The target was a type II toxin-antitoxin system VapC family toxin from Roseobacteraceae.

Target sequence: MKPVVLDTNALAMVLTDDRRLPDEIRTTISNAPRTSISAISFYEIGQKVRLGKWDAMAKFAPDLVEIVVADGFDLISLSPDQAVRASLLEWSHRDPFDRMIAAVAIGENAHLASSDAAFDELKDVTRVWA

Starting antibody Fv, with heavy chain (HC) and light chain (LC) each numbered sequentially: VH: EVQLVESGGGLVQPGGSLRLSCAASGFDVEANYMHWVRQAPGKGLEWVGWIFADADSTDYADSVKGRFTISADTSKNTAYLQMNSLRAEDTAVYYCARGRRLLIYWGQGTLVTVSS VL: DIQMTQSPSSLSASVGDRVTITCRASQDVKRFRAWYQQKPGKAPKLLIYSTHMLFSGVPSRFSGSGSGTDFTLTISSLQPEDFATYYCQQNFRTPPTFGQGTKVEIK

Backbone model:
């Protein structure tokens, strides 16, 4: 089984015990040899909380790194090379967070746990969602 | 700075009750699983239960189900362990711990002695 | 419940020795293997999570490994501050369970 990288929304579903997270994805995350969160997801959560656009995550944001580690996730930095690859992906999707998360998943040779089917347009990304 | 301070331990007779408090600072109790773990004198660690107040969720070890209740007051950033129908085998140092799957920060512990 | 069996229950070693502590789970616990250190009169501290990941501030002389039901904690060069009791833990399924502990004494 390959490692798994979660996108930002999947992470939020895990942290809030959201019923929208499929049981098959909970099983995939538990069975993966490694599960990882990109540094980009931390920025995305913090920014959206600061802007008042993600109230459900407000209580998690101040200590987010420690909370994520406490759930057994590995943390992945974004390298300059991954940032350049993210910006140059042949993909019409404009969201810089999603582009950077995709580049991290490719660099980790990992499945991407995401409910967003836009990632299916990327040949080098294997999205998993039930 | 993360701190967890347990209080409320003491001597109690079998069948009695006791309430422990875990005052937390430096993090939001509601966003974390708050665990209770106990250690009998000279023995190993035994998980007691947790509360995740964000989802209004609790779970307990079989050895304490129906006798112990974990709660939280998020306005005071404090978790509680209500222990009822206490038995001699409940004698232990009780720790609270912050975490989720992992217990990343622990308090100093408070001793509960159940004896006639 | 998943049973955790540690060995040895105690050991004595000299500063600079390589120390290995073994834990066996009654079933496969996937990556959810952790190690805690407890000094006398103190609460436990997390050392290793996800089988091999060092928690923040833990010296690199500590390492973890394992798969299936068997996993180990290794201290590559024992230091005086490593005198403590070590507990393995599984956090794959509720209830999380601990090994009985291994007391490491400095000769």

All structures, and all gains, losses and neutral effects, were computed estimates rather than measurements.

## Variant 1: HC 104 and LC 30

Mutating HC I to L at position 104 and LC K to Y at position 30 left predicted affinity about the same. In CDR-H3, leucine kept isoleucine's packing on target A70 and also reached E66. In CDR-L1, tyrosine rested against target N31, which lysine had only grazed. The extra contacts brought no evident benefit, and the starting design remained the current lead.

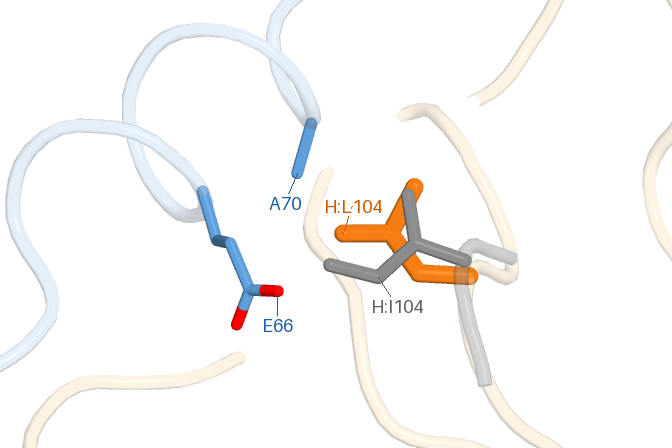
HC I to L at position 104 beside target E66 and A70, with the old side chain gray, the new one orange and target residues blue. In every panel, a dashed line is a polar contact in that particular model; the text follows the consensus of the predictions, so the two can differ.

## Variant 2: LC 31

With LC R to F at position 31, predicted affinity fell sharply. The arginine had hydrogen-bonded to target T35 and the backbone of I29, S30 and A32, whereas phenylalanine only lay against A32 and P33. A wholly nonpolar ring probably suited this patch of exposed polar groups poorly. The arginine stayed.

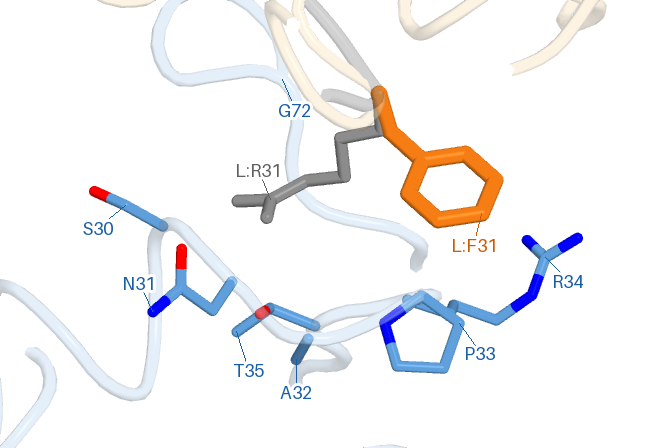
LC R to F at position 31, with target residues S30 through T35 and G72.

## Variant 3: HC 100

Changing HC R to H at position 100 produced a variant that underperformed badly in silico. This CDR-H3 arginine had stretched along target L15, I67 and A70, forming a salt bridge with D71 and hydrogen bonds to the backbone of V14 and L15. Histidine, shorter and mostly uncharged, touched only D71. The site appeared to need arginine's reach and charge, and the mutation was dropped.

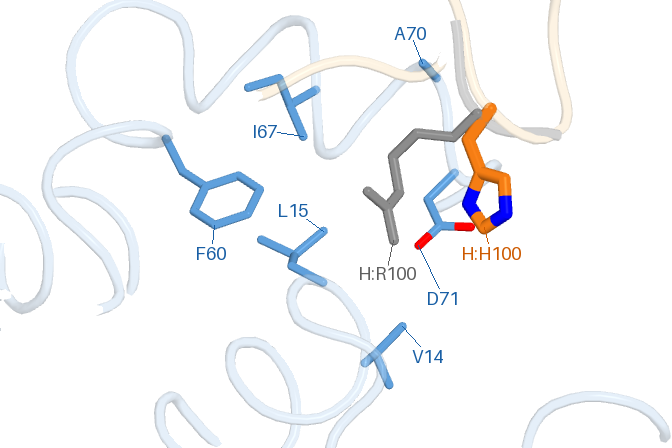
HC R to H at position 100, with target V14, L15, I67, A70 and D71.

## Variant 4: HC 102 and HC 104

HC L to N at position 102, combined with HC I to L at position 104, outperformed the current lead in silico. Asparagine preserved the main-chain hydrogen bond and packing with target A70, and its side chain added a hydrogen bond to the A70 backbone. HC L104 again covered E66 and A70. Its neutral showing in variant 1 pointed toward the asparagine, although neither mutation was tested alone. Both were carried forward.

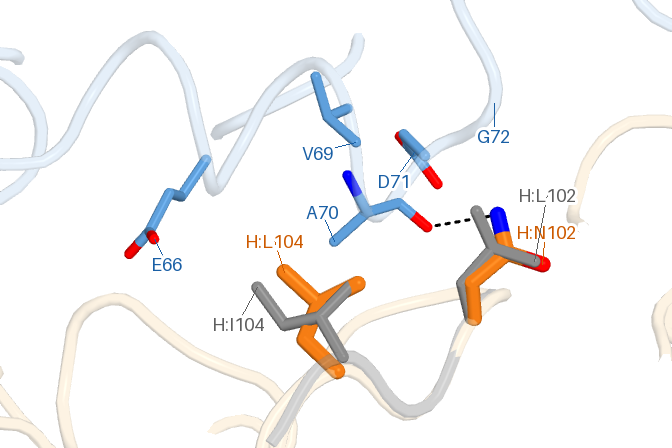
HC L to N at position 102 and I to L at position 104, near target E66 and A70.

## Variant 5: HC 98

Predicted affinity held steady with HC R to K at position 98. Arginine had formed a salt bridge with target E66, and lysine bridged both D63 and E66. Either positive side chain seemed to suit this acidic stretch of the target. The current lead kept arginine.

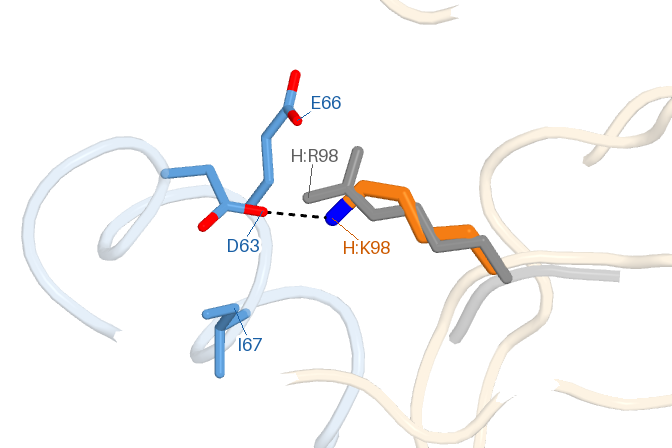
HC R to K at position 98, with target D63, E66 and I67.

## Variant 6: HC 32 and LC 32

Predicted affinity rose with HC N to H at position 32 and LC F to W at position 32. In CDR-H1, asparagine had hardly reached target I67, but histidine packed against I67 and D63 and hydrogen-bonded to D63. In CDR-L1, tryptophan kept phenylalanine's contact with target S30 and added a hydrogen bond to its backbone. HC R98 also gained a salt bridge to D63, and HC R101 a hydrogen bond to S30.

Both new rings could pack and donate a hydrogen bond, a plausible source of the gain, though their shares could not be separated. This variant became the current lead.

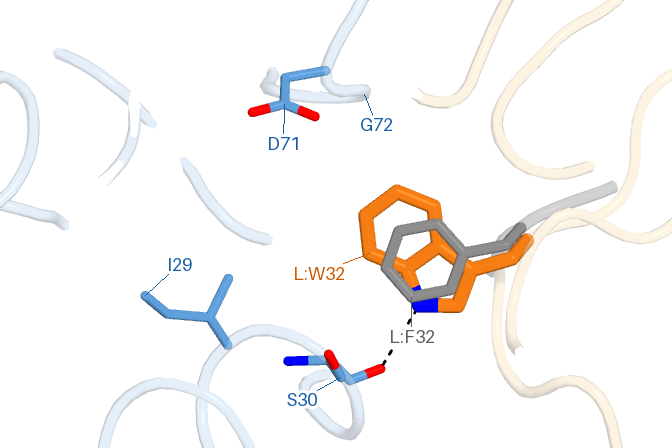
LC F to W at position 32, with target I29, S30, D71 and G72.

## Variant 7: HC 27 and HC 52

The pairing of HC F to V at position 27 and HC F to W at position 52 underperformed by a wide margin in silico. Position 27 only skimmed target D63 with either residue. In CDR-H2, phenylalanine 52 had packed on target F60, while tryptophan lay against T16 and D17 instead. CDR-H1 also lost its bonds from HC E30 to K59 and HC H32 to D63. Either mutation might have unsettled that loop, and neither was kept.

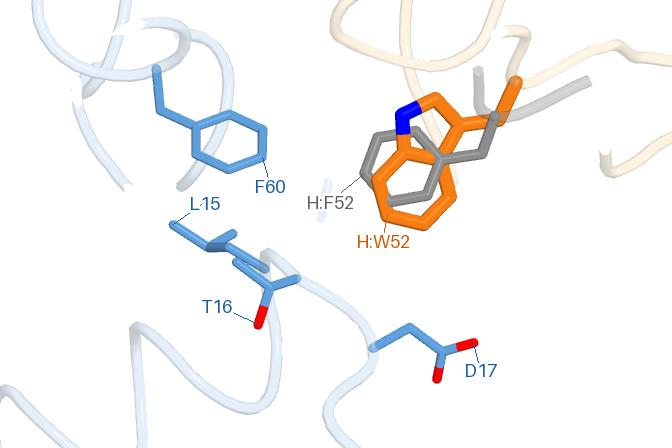
HC F to W at position 52, with target L15, T16, D17 and F60.

## Variant 8: HC 54

A single mutation, HC D to Y at position 54, raised predicted affinity. The CDR-H2 aspartate had touched target F60 and formed a salt bridge with K59. Tyrosine packed against T16 and F60 and hydrogen-bonded to the backbone of A56, while HC D28 picked up a salt bridge to K59. An aromatic ring probably complemented the surface around F60 better than a small charged group. The mutation joined the current lead.

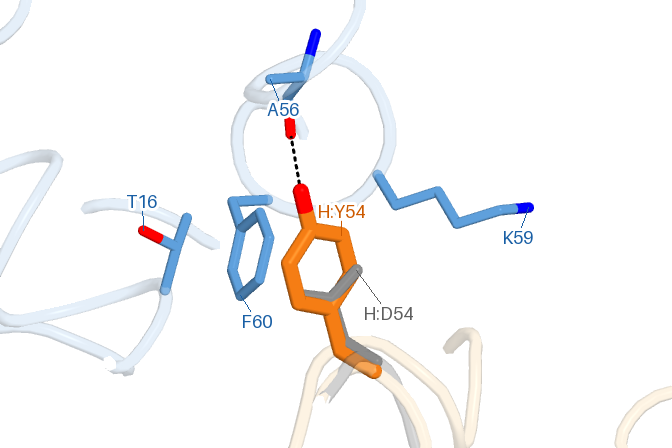
HC D to Y at position 54, with target T16, A56, K59 and F60.

## Variant 9: HC 31

Predicted affinity fell when HC A was changed to W at position 31. Tryptophan contacted the same target residues as alanine, K59 and F60, but HC D28 and HC E30 both lost their salt bridges to K59. The bulky ring likely crowded this part of CDR-H1, so alanine remained.

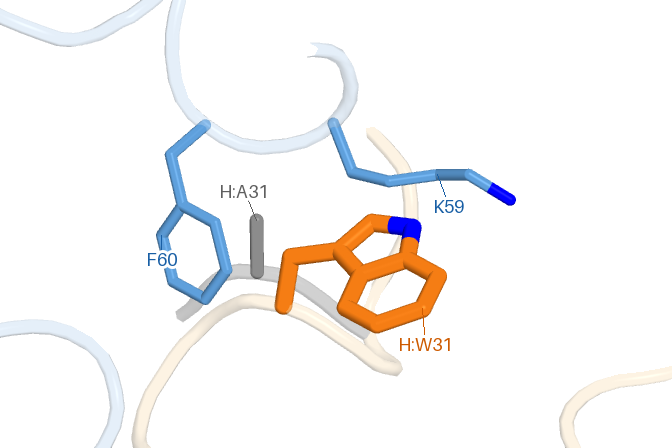
HC A to W at position 31, with target K59 and F60.

## Variant 10: HC 54 and LC 32

HC Y to W at position 54, with LC W to Y at position 32, matched the current lead in silico. HC W54 gave up the hydrogen bond to target A56 but packed across T16, A56, K59 and F60. LC Y32 still bonded to the S30 backbone and reached that of I29 too. Both sites seemed to accept either large aromatic, and the current lead stood.

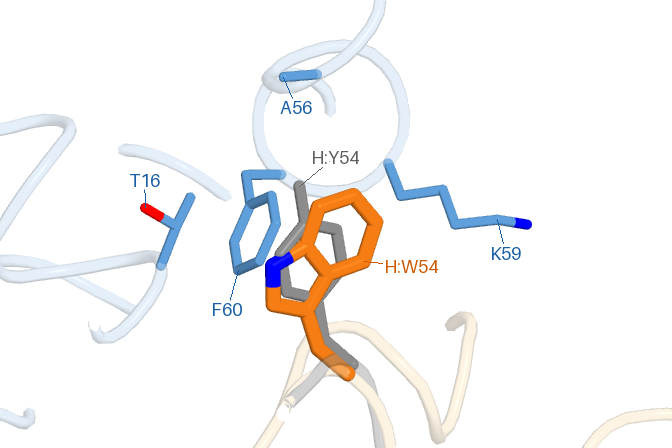
HC Y to W at position 54, with target T16, A56, K59 and F60.

## Variant 11: LC 31

Mutating LC R to H at position 31 made little difference to predicted affinity. Arginine's hydrogen bonds to target I29, A32 and T35 disappeared, leaving histidine against P33, while LC W32 gained contact with I29. Lost hydrogen bonds alone therefore could not account for variant 2. Histidine's polarity or the changed background may have helped, but the contacts did not settle this. Arginine was retained.

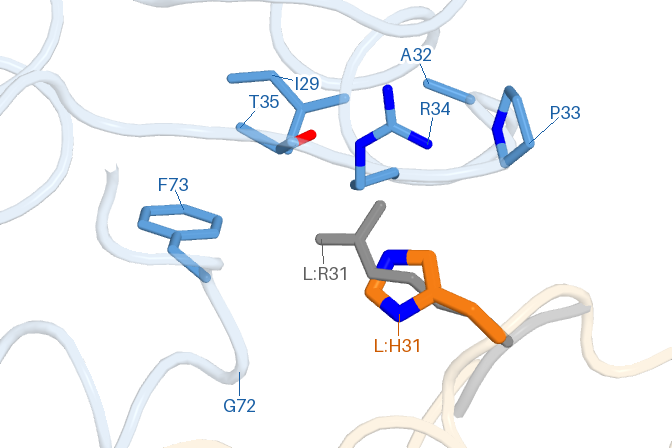
LC R to H at position 31, with target I29, A32, P33, R34 and T35.

## Variant 12: HC 28 and LC 55

HC D to K at position 28 and LC F to Y at position 55 were together neutral in silico. The charge reversal removed a salt bridge to target K59, and in CDR-L2 tyrosine only brushed V69, where phenylalanine had packed. Neither contact looked essential, perhaps in part because HC E30 still paired with K59. Neither mutation was adopted.

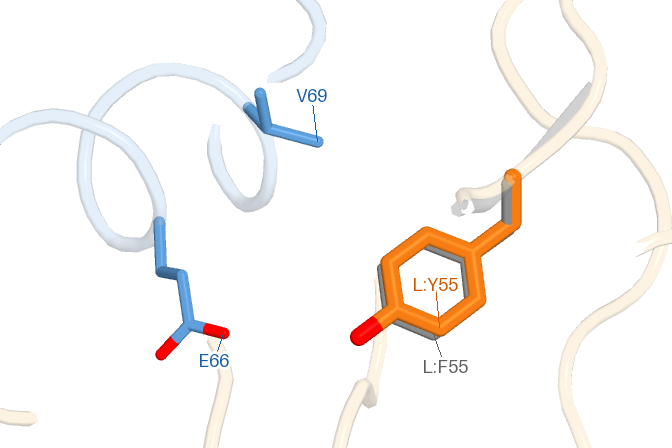
LC F to Y at position 55, with target E66 and V69.

## Variant 13: HC 30 and HC 55

After HC E to D at position 30 and HC A to N at position 55, predicted affinity was essentially unchanged. The shorter acid preserved the salt bridge to target K59. Asparagine hydrogen-bonded to D17, which alanine had scarcely touched, but HC F52 lost its packing on T16 and D17, and HC A31 on F60. These effects may have cancelled, and the current lead stayed.

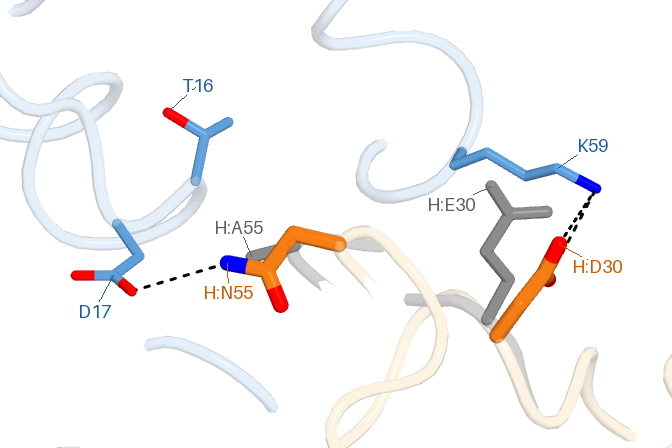
HC E to D at position 30 and A to N at position 55, with target T16, D17 and K59.

## Variant 14: HC 102 and LC 49

The variant with HC N to T at position 102 and LC Y to Q at position 49 performed on a par with the current lead in silico. Threonine kept both hydrogen bonds to target A70, suggesting that another small polar residue could serve. In the framework, glutamine traded tyrosine's packing on target V69 and G72 for a hydrogen bond to the V69 backbone. The pair was not carried forward.

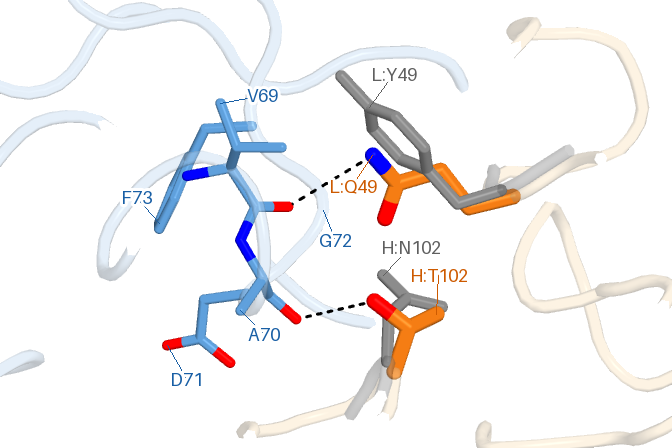
HC N to T at position 102 and LC Y to Q at position 49, with target V69 through F73.

## Variant 15: HC 54 and HC 98

Combining HC Y to D at position 54 with HC R to K at position 98 lowered predicted affinity. Aspartate recovered its salt bridge to target K59 but lacked tyrosine's contacts with T16 and A56. Lysine bridged only E66, where arginine had also reached D63. Since lysine had been neutral in variant 5 and tyrosine beneficial in variant 8, losing the ring was the likelier cause. Both mutations were discarded.

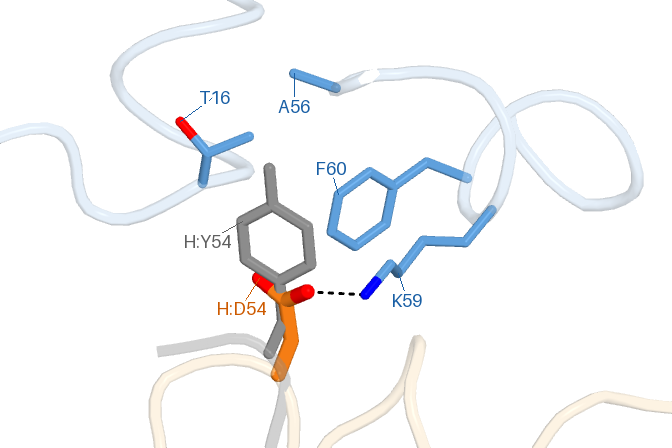
HC Y to D at position 54, with target T16, A56, K59 and F60.

## Variant 16: HC 103

HC L to F at position 103 had no appreciable effect on predicted affinity. Despite lying in CDR-H3, neither side chain made lasting contact with the target, which probably explained the indifference. Leucine was kept.

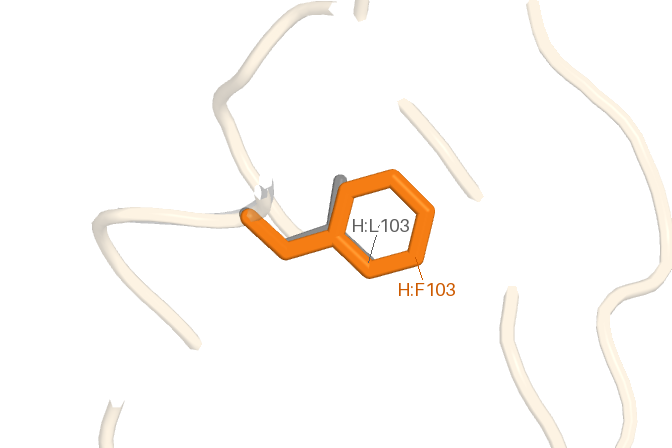
HC L to F at position 103, with no target residue close enough to be drawn.

## Variant 17: HC 57 and LC 50

Predicted affinity stayed level with HC S to R at position 57 and LC S to G at position 50. HC S57 had been marginally in contact with target D17. Arginine formed a salt bridge and a backbone hydrogen bond there, but also approached the like charge of target R19. Glycine removed the LC serine's hydrogen bond to the G72 backbone. Gains and losses may have balanced, and the current lead was unchanged.

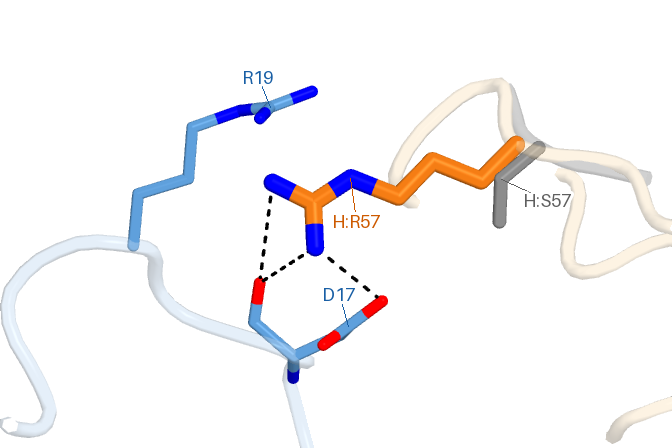
HC S to R at position 57, with target D17 and R19.

## Overall design and target preferences

Variant 8 was the best design, far outperforming the start in silico with a confidently predicted interface. It carried HC H32, Y54, N102 and L104, plus LC W32.

Final sequence: VH: EVQLVESGGGLVQPGGSLRLSCAASGFDVEAHYMHWVRQAPGKGLEWVGWIFAYADSTDYADSVKGRFTISADTSKNTAYLQMNSLRAEDTAVYYCARGRRNLLYWGQGTLVTVSS VL: DIQMTQSPSSLSASVGDRVTITCRASQDVKRWRAWYQQKPGKAPKLLIYSTHMLFSGVPSRFSGSGSGTDFTLTISSLQPEDFATYYCQQNFRTPPTFGQGTKVEIK

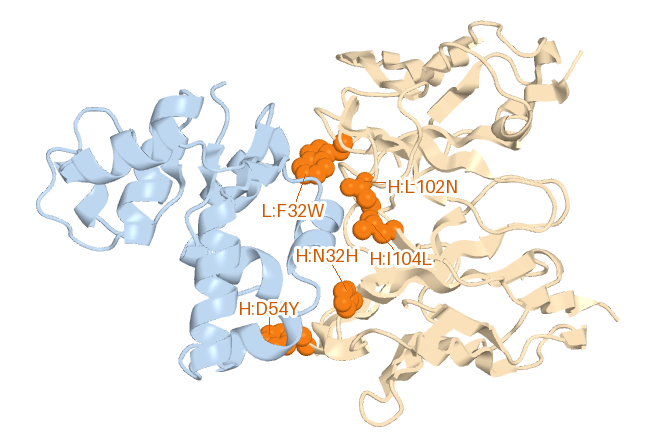
The final complex, with the target pale blue, the binder pale orange and side chains that differ from the start as orange spheres.

The predictions favored a CDR-H3 seated on the target helix around E66 to D71, with HC R100 spanning L15 to D71, a positive residue at HC 98, and a small polar residue at HC 102 bonding to the A70 backbone. Around target K59 and F60, they favored a large aromatic at HC 54, phenylalanine at HC 52, alanine at HC 31 and an acid at HC 30. Rings able to donate hydrogen bonds were favored as a pair at HC 32 and LC 32, facing target D63 and S30. LC 31 accepted arginine or histidine.

The predictions disfavored histidine at HC 100, phenylalanine at LC 31, tryptophan at HC 31, aspartate at HC 54, and the combination of HC V27 with W52.